User: Which surface does this minibinder cover on its target, a gammaproteobacterial transglutaminase domain-containing protein?

Target: MSVWHDALENGLLPLEETGLYCDGMTYVISHLLRKADIPHRCYMGYVKDEKRGDLVAPHCWVEPEGDGDWIVDLRLRTWLGDDDEVPHAVFQLAGWSRFTYRG

Starting binder: SLKGKLYTLLYAIVYYEDKESLEKVYKYIEEILDEVTKDSKFKKEELEKFRIKLEEYFKNIGKGKDFKKDSFEFVMAVINFIGYVLKIINN

This is the structural model for those sequences.
């Protein structure tokens, strides 16, 4: 986790206290990243738990552009459980091979 | 309701375009702070820390060389405040 991605995570985590679903969360996060001049893309698609075969669809998330395959997703645990084995907040997808994001 | 005011605040900081917009945001934050200070669920010492911090960030907007960066720092402080209040009222 780089210093700037740690800062991004710390700044965004308070949003988890909102009742926003993944689409509203993606909307808010995208606007904040635009204001910070952070290039990114928003995706709508699905997330597959390759270990259990579970599918979360539809699902929305944000990918900051740049090296490292970073994902911003505060709402995956809503569907798959509040579990350390489920990625949350700001993370590199390569460290989470159990999960496939397709947008 | 208080929750409704927090969502209004969240969308206001998402849609701001200039300092005048943020001045209205800051006044609204003061109204929210005044309301929650009267509520026994909130620790007054923690609320005062937020009040001081939010005022400092807000006043730094225009002193700095970069409105966009300074206003974003204020916005992220507001999000932290929103999360704090929501955490308490959701429990």
């Amino acid at each position: 986790m780089s210093v700037w991605h740690d800062a991004l995570e710390n700044g965004l985590l308070p949003l988890e206290e909102t009742g926003l679903y993944c689409d509203g969360m993606t909307y808010v996060i995208s606007h904040l990243l635009r204001k910070a001049d952070i290039p990114h893309r928003c995706y709508m698609g699905y997330v597959k738990d390759e270990k259990r075969g579970d599918l979360v669809a539809p699902h929305c998330w944000v990918e900051p552009e740049g090296d490292g395959d970073w994902i911003v997703d505060l709402r995956l645990r809503t569907w798959l459980g509040d579990d350390d084995e489920v990625p949350h907040a700001v993370f590199q997808l390569a460290g989470w091979s159990r999960f496939t994001y397709r947008g | 309701s208080l929750k409704g005011k927090l969502y209004t605040l969240l969308y206001a900081i998402v849609y701001y375009e200039d300092k005048e917009s943020l001045e209205k945001v800051y006044k609204y934050i003061e109204e929210i702070l005044d309301e929650v200070t009267k509520d026994s669920k909130f620790k007054k010492e923690e609320l005062e820390k937020f009040r001081i911090k939010l005022e400092e960030y807000f006043k730094n907007i225009g002193k700095g060389k970069d409105f966009k960066k300074d206003s974003f720092e204020f916005v992220m402080a507001v999000i932290n405040f929103i999360g704090y209040v929501l955490k308490i009222i959701n429990n």

Model: Its first and fourth helices cover a mostly helical patch, including the target's Leu15, Val28 and Leu32, the Glu17 loop and Lys35. All structures and outcomes here come from prediction, not measurement.

User: Binder Tyr28 makes no lasting contact, and Met76 rests on target Gly11. Does Tyr28Glu with Met76Leu strengthen or weaken the complex?

Model: It weakens the predicted complex. Glu28 stays out of contact and Leu76 only grazes Gly11, so leucine may lack the reach, though either substitution could be responsible.

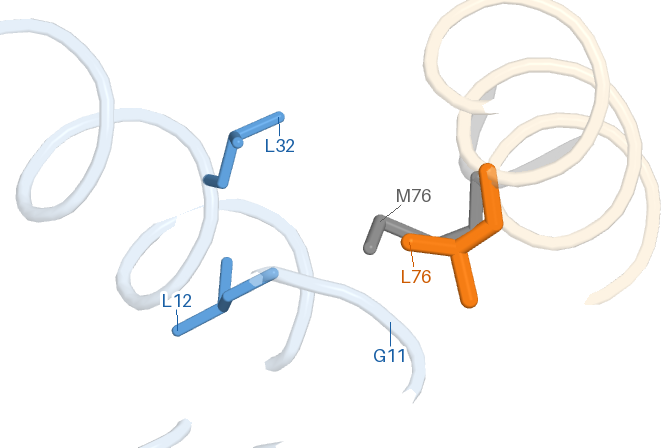
Met76Leu near target Gly11, Leu12 and Leu32, with the old side chain gray, the new orange and the target blue. Here and below, any dashes link polar atoms that lie close in one sampled model; the text counts only contacts that most of the models share.

User: Binder Ile13 brushes target Lys35, and Gly83 brushes target Pro14 and Glu17. Should I prioritize Ile13Asp with Gly83Glu?

Model: No, predicted binding falls sharply, and no reliable arrangement emerges. Glu83 might repel the target's Glu17, or Asp13 might destabilize its helix.

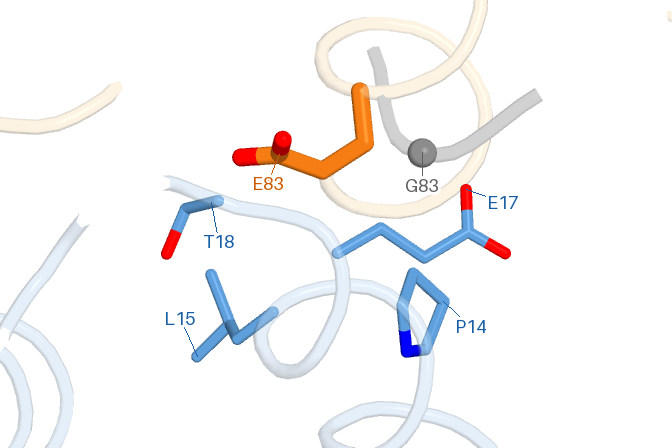
Gly83Glu near target Pro14, Leu15, Glu17 and Thr18.

User: Binder Asn90 hydrogen-bonds to target Glu17's backbone. Is a variant with Gly83Val and Asn90Lys predicted to bind more strongly?

Model: No, it appears much weaker. Val83 packs against target Pro14 and Glu17, and the first helix gains contacts, but the hydrogen bond disappears and binder Leu86 leaves Glu17. Valine may wedge the fourth helix away.

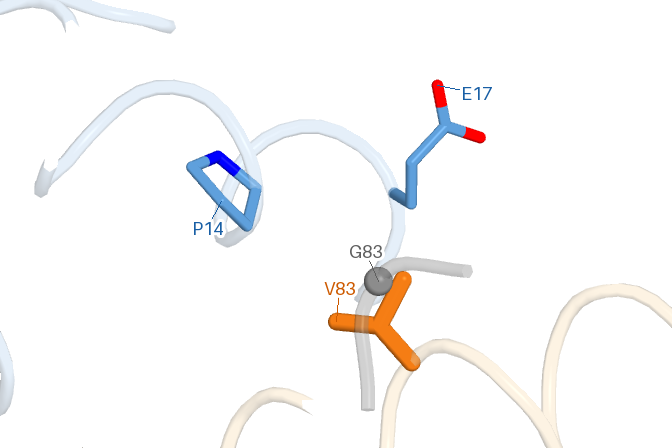
Gly83Val beside target Pro14 and Glu17.

User: At those same positions over target Gly11 and Pro14, is binding lost with Met76Gly and Gly83Ala?

Model: Yes, predicted binding declines steeply. Gly76 loses its contact, Ala83 presses on target Pro14 and Glu17, and binder Asn90 loses its hydrogen bond. Even a methyl may crowd this spot, although removing methionine could also explain the drop.

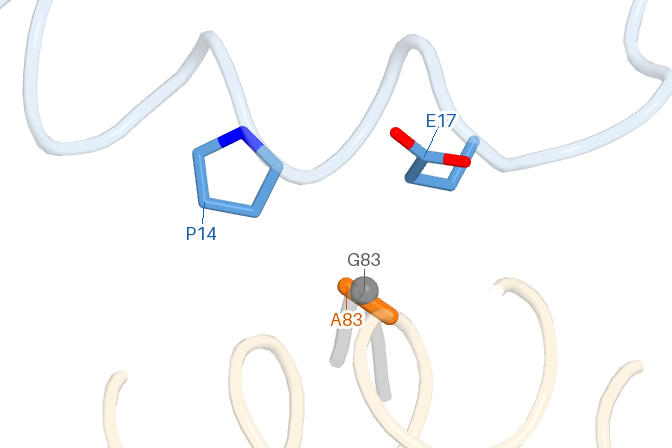
Gly83Ala beside target Pro14 and Glu17.

User: Binder Tyr7 touches target Thr18 and hydrogen-bonds to Gly19's backbone, while Phe72 lies against target Leu32, Lys35 and Ala36. Should Tyr7Phe with Phe72Gln bind worse than the parent sequence, the best so far?

Model: Yes, far worse in the prediction, with the binder's placement uncertain. Losing a hydrogen-bonding hydroxyl, an aromatic packing surface or both could explain it.

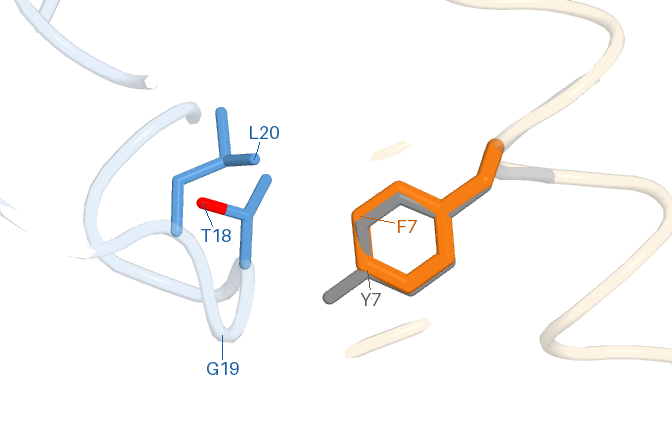
Tyr7Phe overlaid on the parent's pose, near target Thr18, Gly19 and Leu20.

User: Binder Tyr15 packs and hydrogen-bonds with target Tyr27, and Leu86 touches target Glu17 and Thr18. Which way does affinity move with Tyr15Lys and Leu86Met?

Model: Upward, by prediction, so this becomes the parent sequence. Lys15 only skims target Tyr27, His31 and Lys35, and Met86 keeps Glu17. Binder Tyr7 trades target Thr18 for Leu20, while binder Leu10 and Tyr11 gain target Leu15 and Tyr27 respectively. The first helix may sit better.

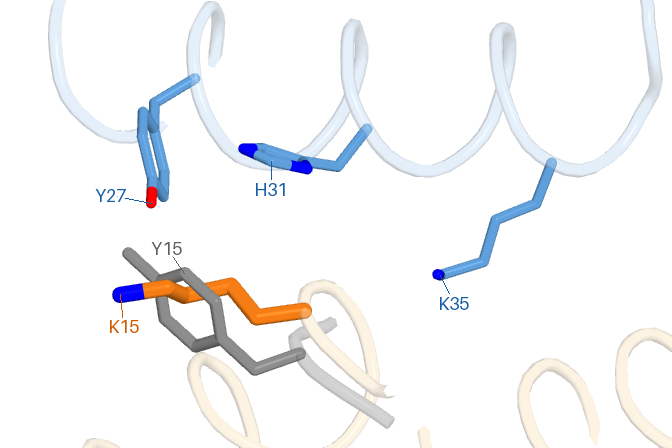
Tyr15Lys near target Tyr27, His31 and Lys35.

User: Neither Val36 nor Gly62 of the binder steadily touches the target. Does Val36Leu with Gly62Glu strengthen or weaken the complex?

Model: Neither, as modelled, so the parent stays. Both remain off the interface, and binder Tyr16 and Phe72 shed some packing at no evident cost.

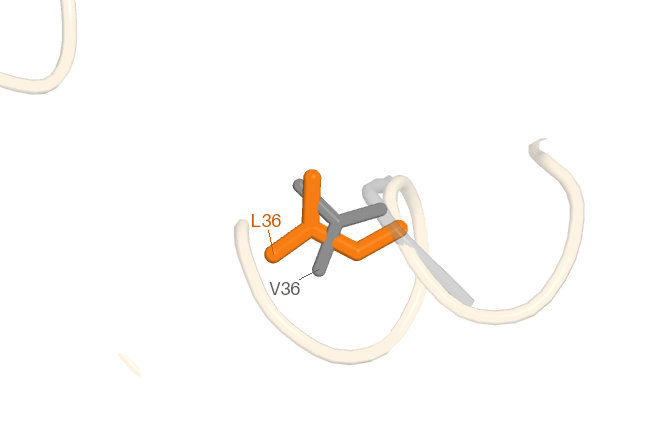
Val36Leu, with no target residue close enough to draw.

User: Binder Val75 lightly touches target Leu32, as Asn80 does target Pro14. Should I prioritize Val75Ser with Asn80Ala?

Model: Yes, predicted binding rises, and both carry forward. Ala80 still grazes Pro14. Target Lys35 gains hydrogen bonds from binder Ser75, Ser71 and Ile13's backbone, while losing the one from Val14's backbone and some packing. Serine plausibly suits its charged tip, though Ala80 may contribute.

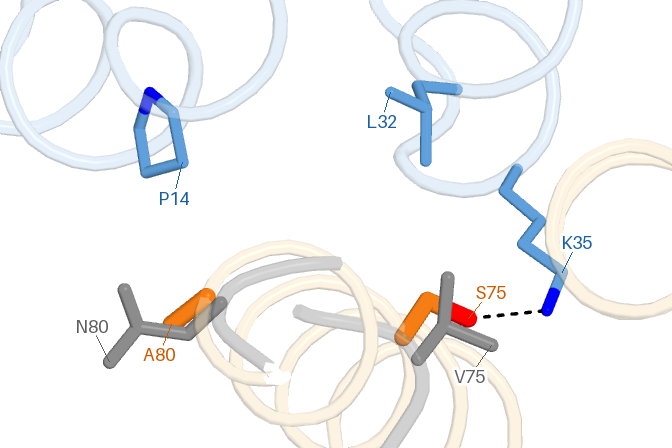
Val75Ser and Asn80Ala near target Pro14, Leu32 and Lys35.

User: Binder Val14 nestles against target Val28, His31 and Leu32, and Gly83 still skirts target Pro14 and Glu17. Is Val14Arg with Gly83Asn predicted to bind more strongly?

Model: No, it appears far weaker, with no dependable binding geometry. Arginine probably fits this largely nonpolar site poorly, and asparagine may crowd position 83.

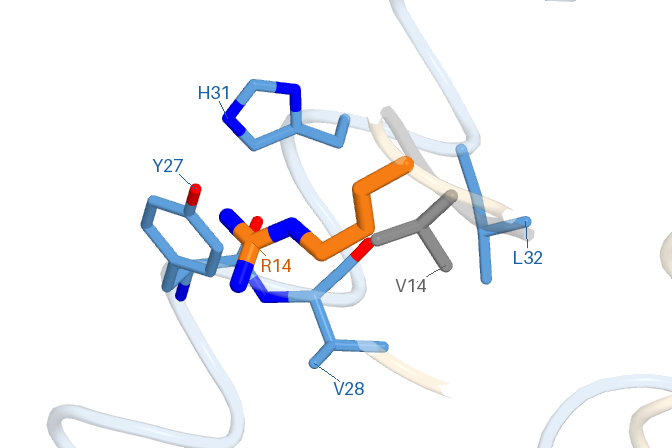
Val14Arg overlaid on the parent's pose, near target Tyr27, Val28, His31 and Leu32.

User: Binder Lys15 grazes target Tyr27 and His31, and Phe72 covers target Leu32 and Ala36. Is binding lost with Lys15Glu and Phe72Tyr?

Model: No, a gain is predicted, making this the parent sequence. Glu15 packs and hydrogen-bonds with Tyr27, Tyr72 keeps phenylalanine's contacts, and binder Tyr7 regains target Thr18. The new bond may help, but the earlier gain came while losing a similar one, and neither substitution is isolated.

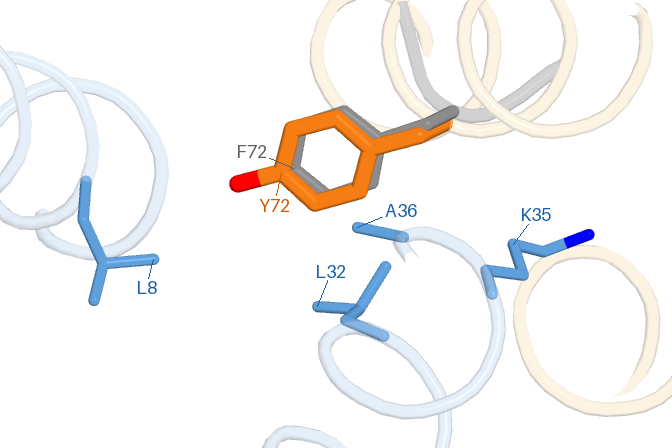
Phe72Tyr near target Leu8, Leu32, Lys35 and Ala36.

User: Binder Leu10 meets target Leu15 and Val28, and Met76 now meets target Gly11, Leu12 and Leu32. Should Leu10Phe with Met76Ile bind worse than the parent?

Model: Yes, much worse by prediction, without a trustworthy placement. The ring may overfill its site, and branched isoleucine may fit less well than flexible methionine.

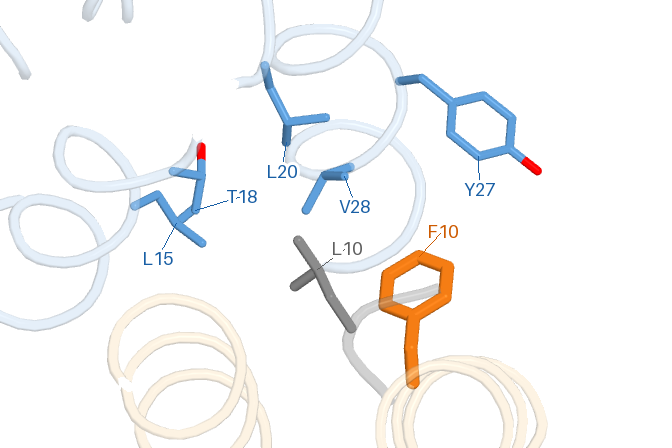
Leu10Phe near target Leu15, Thr18, Leu20, Tyr27 and Val28.

User: Binder Lys68 packs against target Lys35 and forms a salt bridge with target Asp37, while Ser71 hydrogen-bonds to Lys35. Where does affinity go with Lys68Asp and Ser71Tyr?

Model: Downward, as computed. Asp68 just brushes Lys35, and Tyr71 packs there without hydrogen-bonding. Losing both polar links and putting like charges near each other probably outweighs that packing.

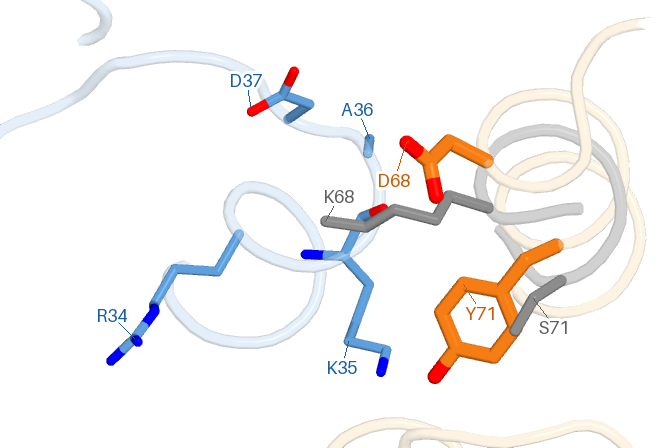
Lys68Asp and Ser71Tyr near target Arg34, Lys35, Ala36 and Asp37.

User: Lys68 has that salt bridge, and binder Ile79 sits on target Leu15 and Leu32. Does Lys68Arg with Ile79Trp strengthen or weaken the complex?

Model: It greatly weakens the modelled complex, leaving the orientation unresolved. Arginine preserves the charge, so tryptophan's bulk is the likelier cause.

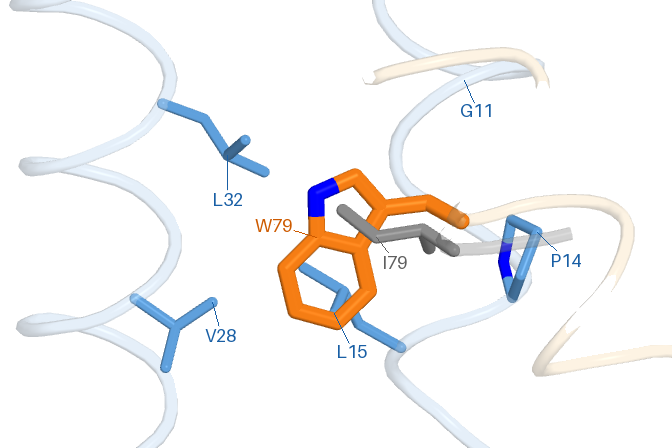
Ile79Trp near target Gly11, Pro14, Leu15, Val28 and Leu32.

User: Binder Glu15 hydrogen-bonds to target Tyr27, and the binder's own Glu17 grazes target Lys35. Should I prioritize Glu15Thr with Glu17Ile?

Model: No, expected binding falls. Thr15 packs on target Tyr27 and His31 without the bond, Ile17 makes no lasting contact, and binder Ser71 loses its bond to Lys35. Removing acidic groups near that lysine may be costly.

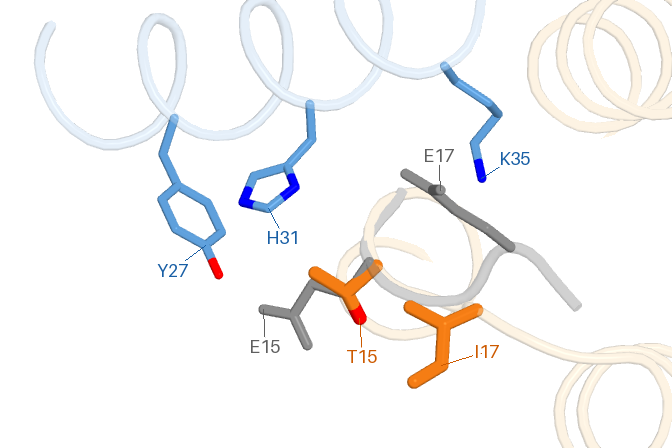
Glu15Thr and Glu17Ile near target Tyr27, His31 and Lys35.

User: Binder Thr8 has no steady contact, and Leu10 lies on target Leu15 and Val28. Is Thr8Ile with Leu10Phe predicted to bind more strongly?

Model: No, it appears far weaker, with no convincing docked arrangement. Both Phe10 variants fare this way, suggesting the ring is too large.

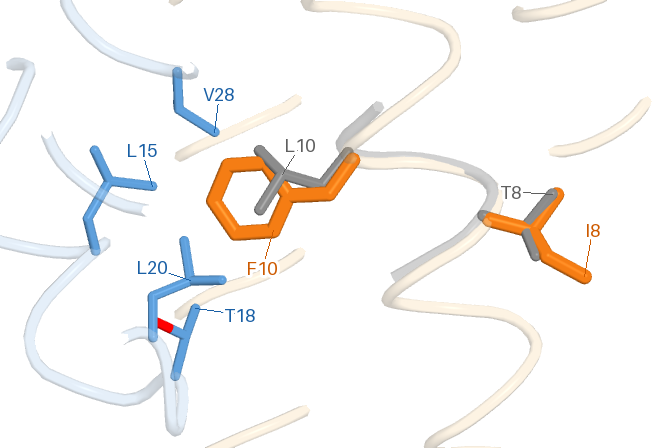
Leu10Phe and Thr8Ile overlaid on the parent's pose, near target Leu15, Thr18, Leu20 and Val28.

User: Binder Tyr72 covers target Leu32 and Ala36, and Asn90 bonds to target Glu17's backbone. Is binding lost with Tyr72Gln and Asn90Asp?

Model: Yes, predicted binding drops heavily, and the placement becomes unreliable. Glutamine again accompanies a large loss, suggesting the ring matters. Aspartate also cannot ordinarily donate a side-chain hydrogen bond and may repel Glu17.

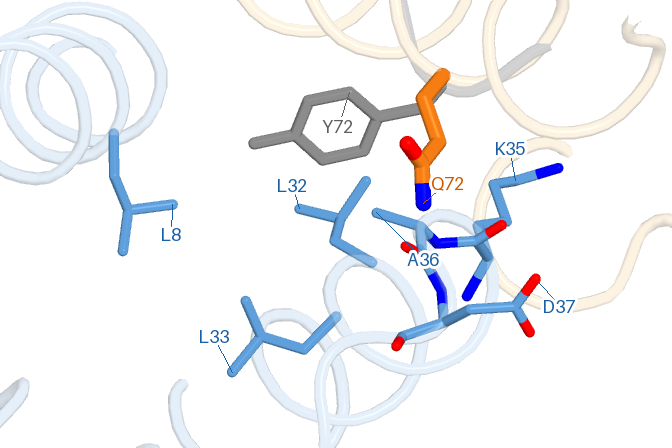
Tyr72Gln overlaid on the parent's pose, near target Leu8, Leu32, Lys35 and Ala36.

User: Which design is best overall, and what does this target want?

Model: The best carries Tyr15Glu, Phe72Tyr, Val75Ser, Asn80Ala and Leu86Met. It has a confidently modelled interface and is predicted to bind far better than the start.

Final binder: SLKGKLYTLLYAIVEYEDKESLEKVYKYIEEILDEVTKDSKFKKEELEKFRIKLEEYFKNIGKGKDFKKDSYEFSMAVIAFIGYVMKIINN

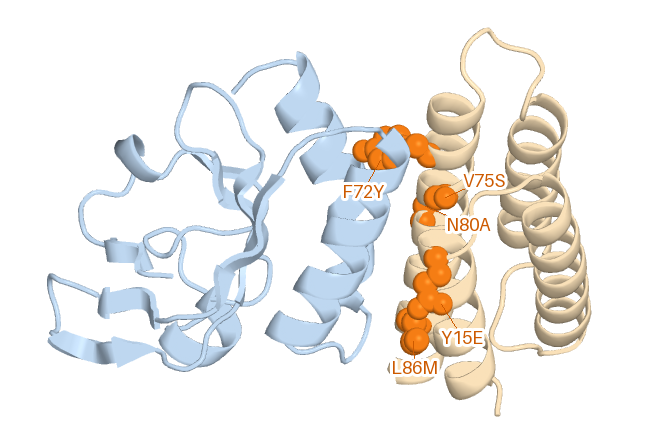
The final complex, target pale blue and binder pale orange, with side chains that differ from the start as orange spheres.

The predictions favor medium-sized nonpolar side chains at binder positions 10, 14 and 79 over the target's Leu15, Val28 and Leu32, with methionine at 76 and an aromatic ring at 72. Around target Lys35 they favor serines at 71 and 75, with Lys68 pairing with target Asp37. Binder Tyr7 and Asn90 hydrogen-bond to the target loop's backbone, and binder Glu15 to target Tyr27.

Because substitutions come in pairs, individual preferences remain inferences. The predictions argue against bulky rings at binder positions 10 and 79, charge at 13 or 14, glutamine at 72, aspartate at 68 and replacing Gly83, where even alanine accompanies a large loss.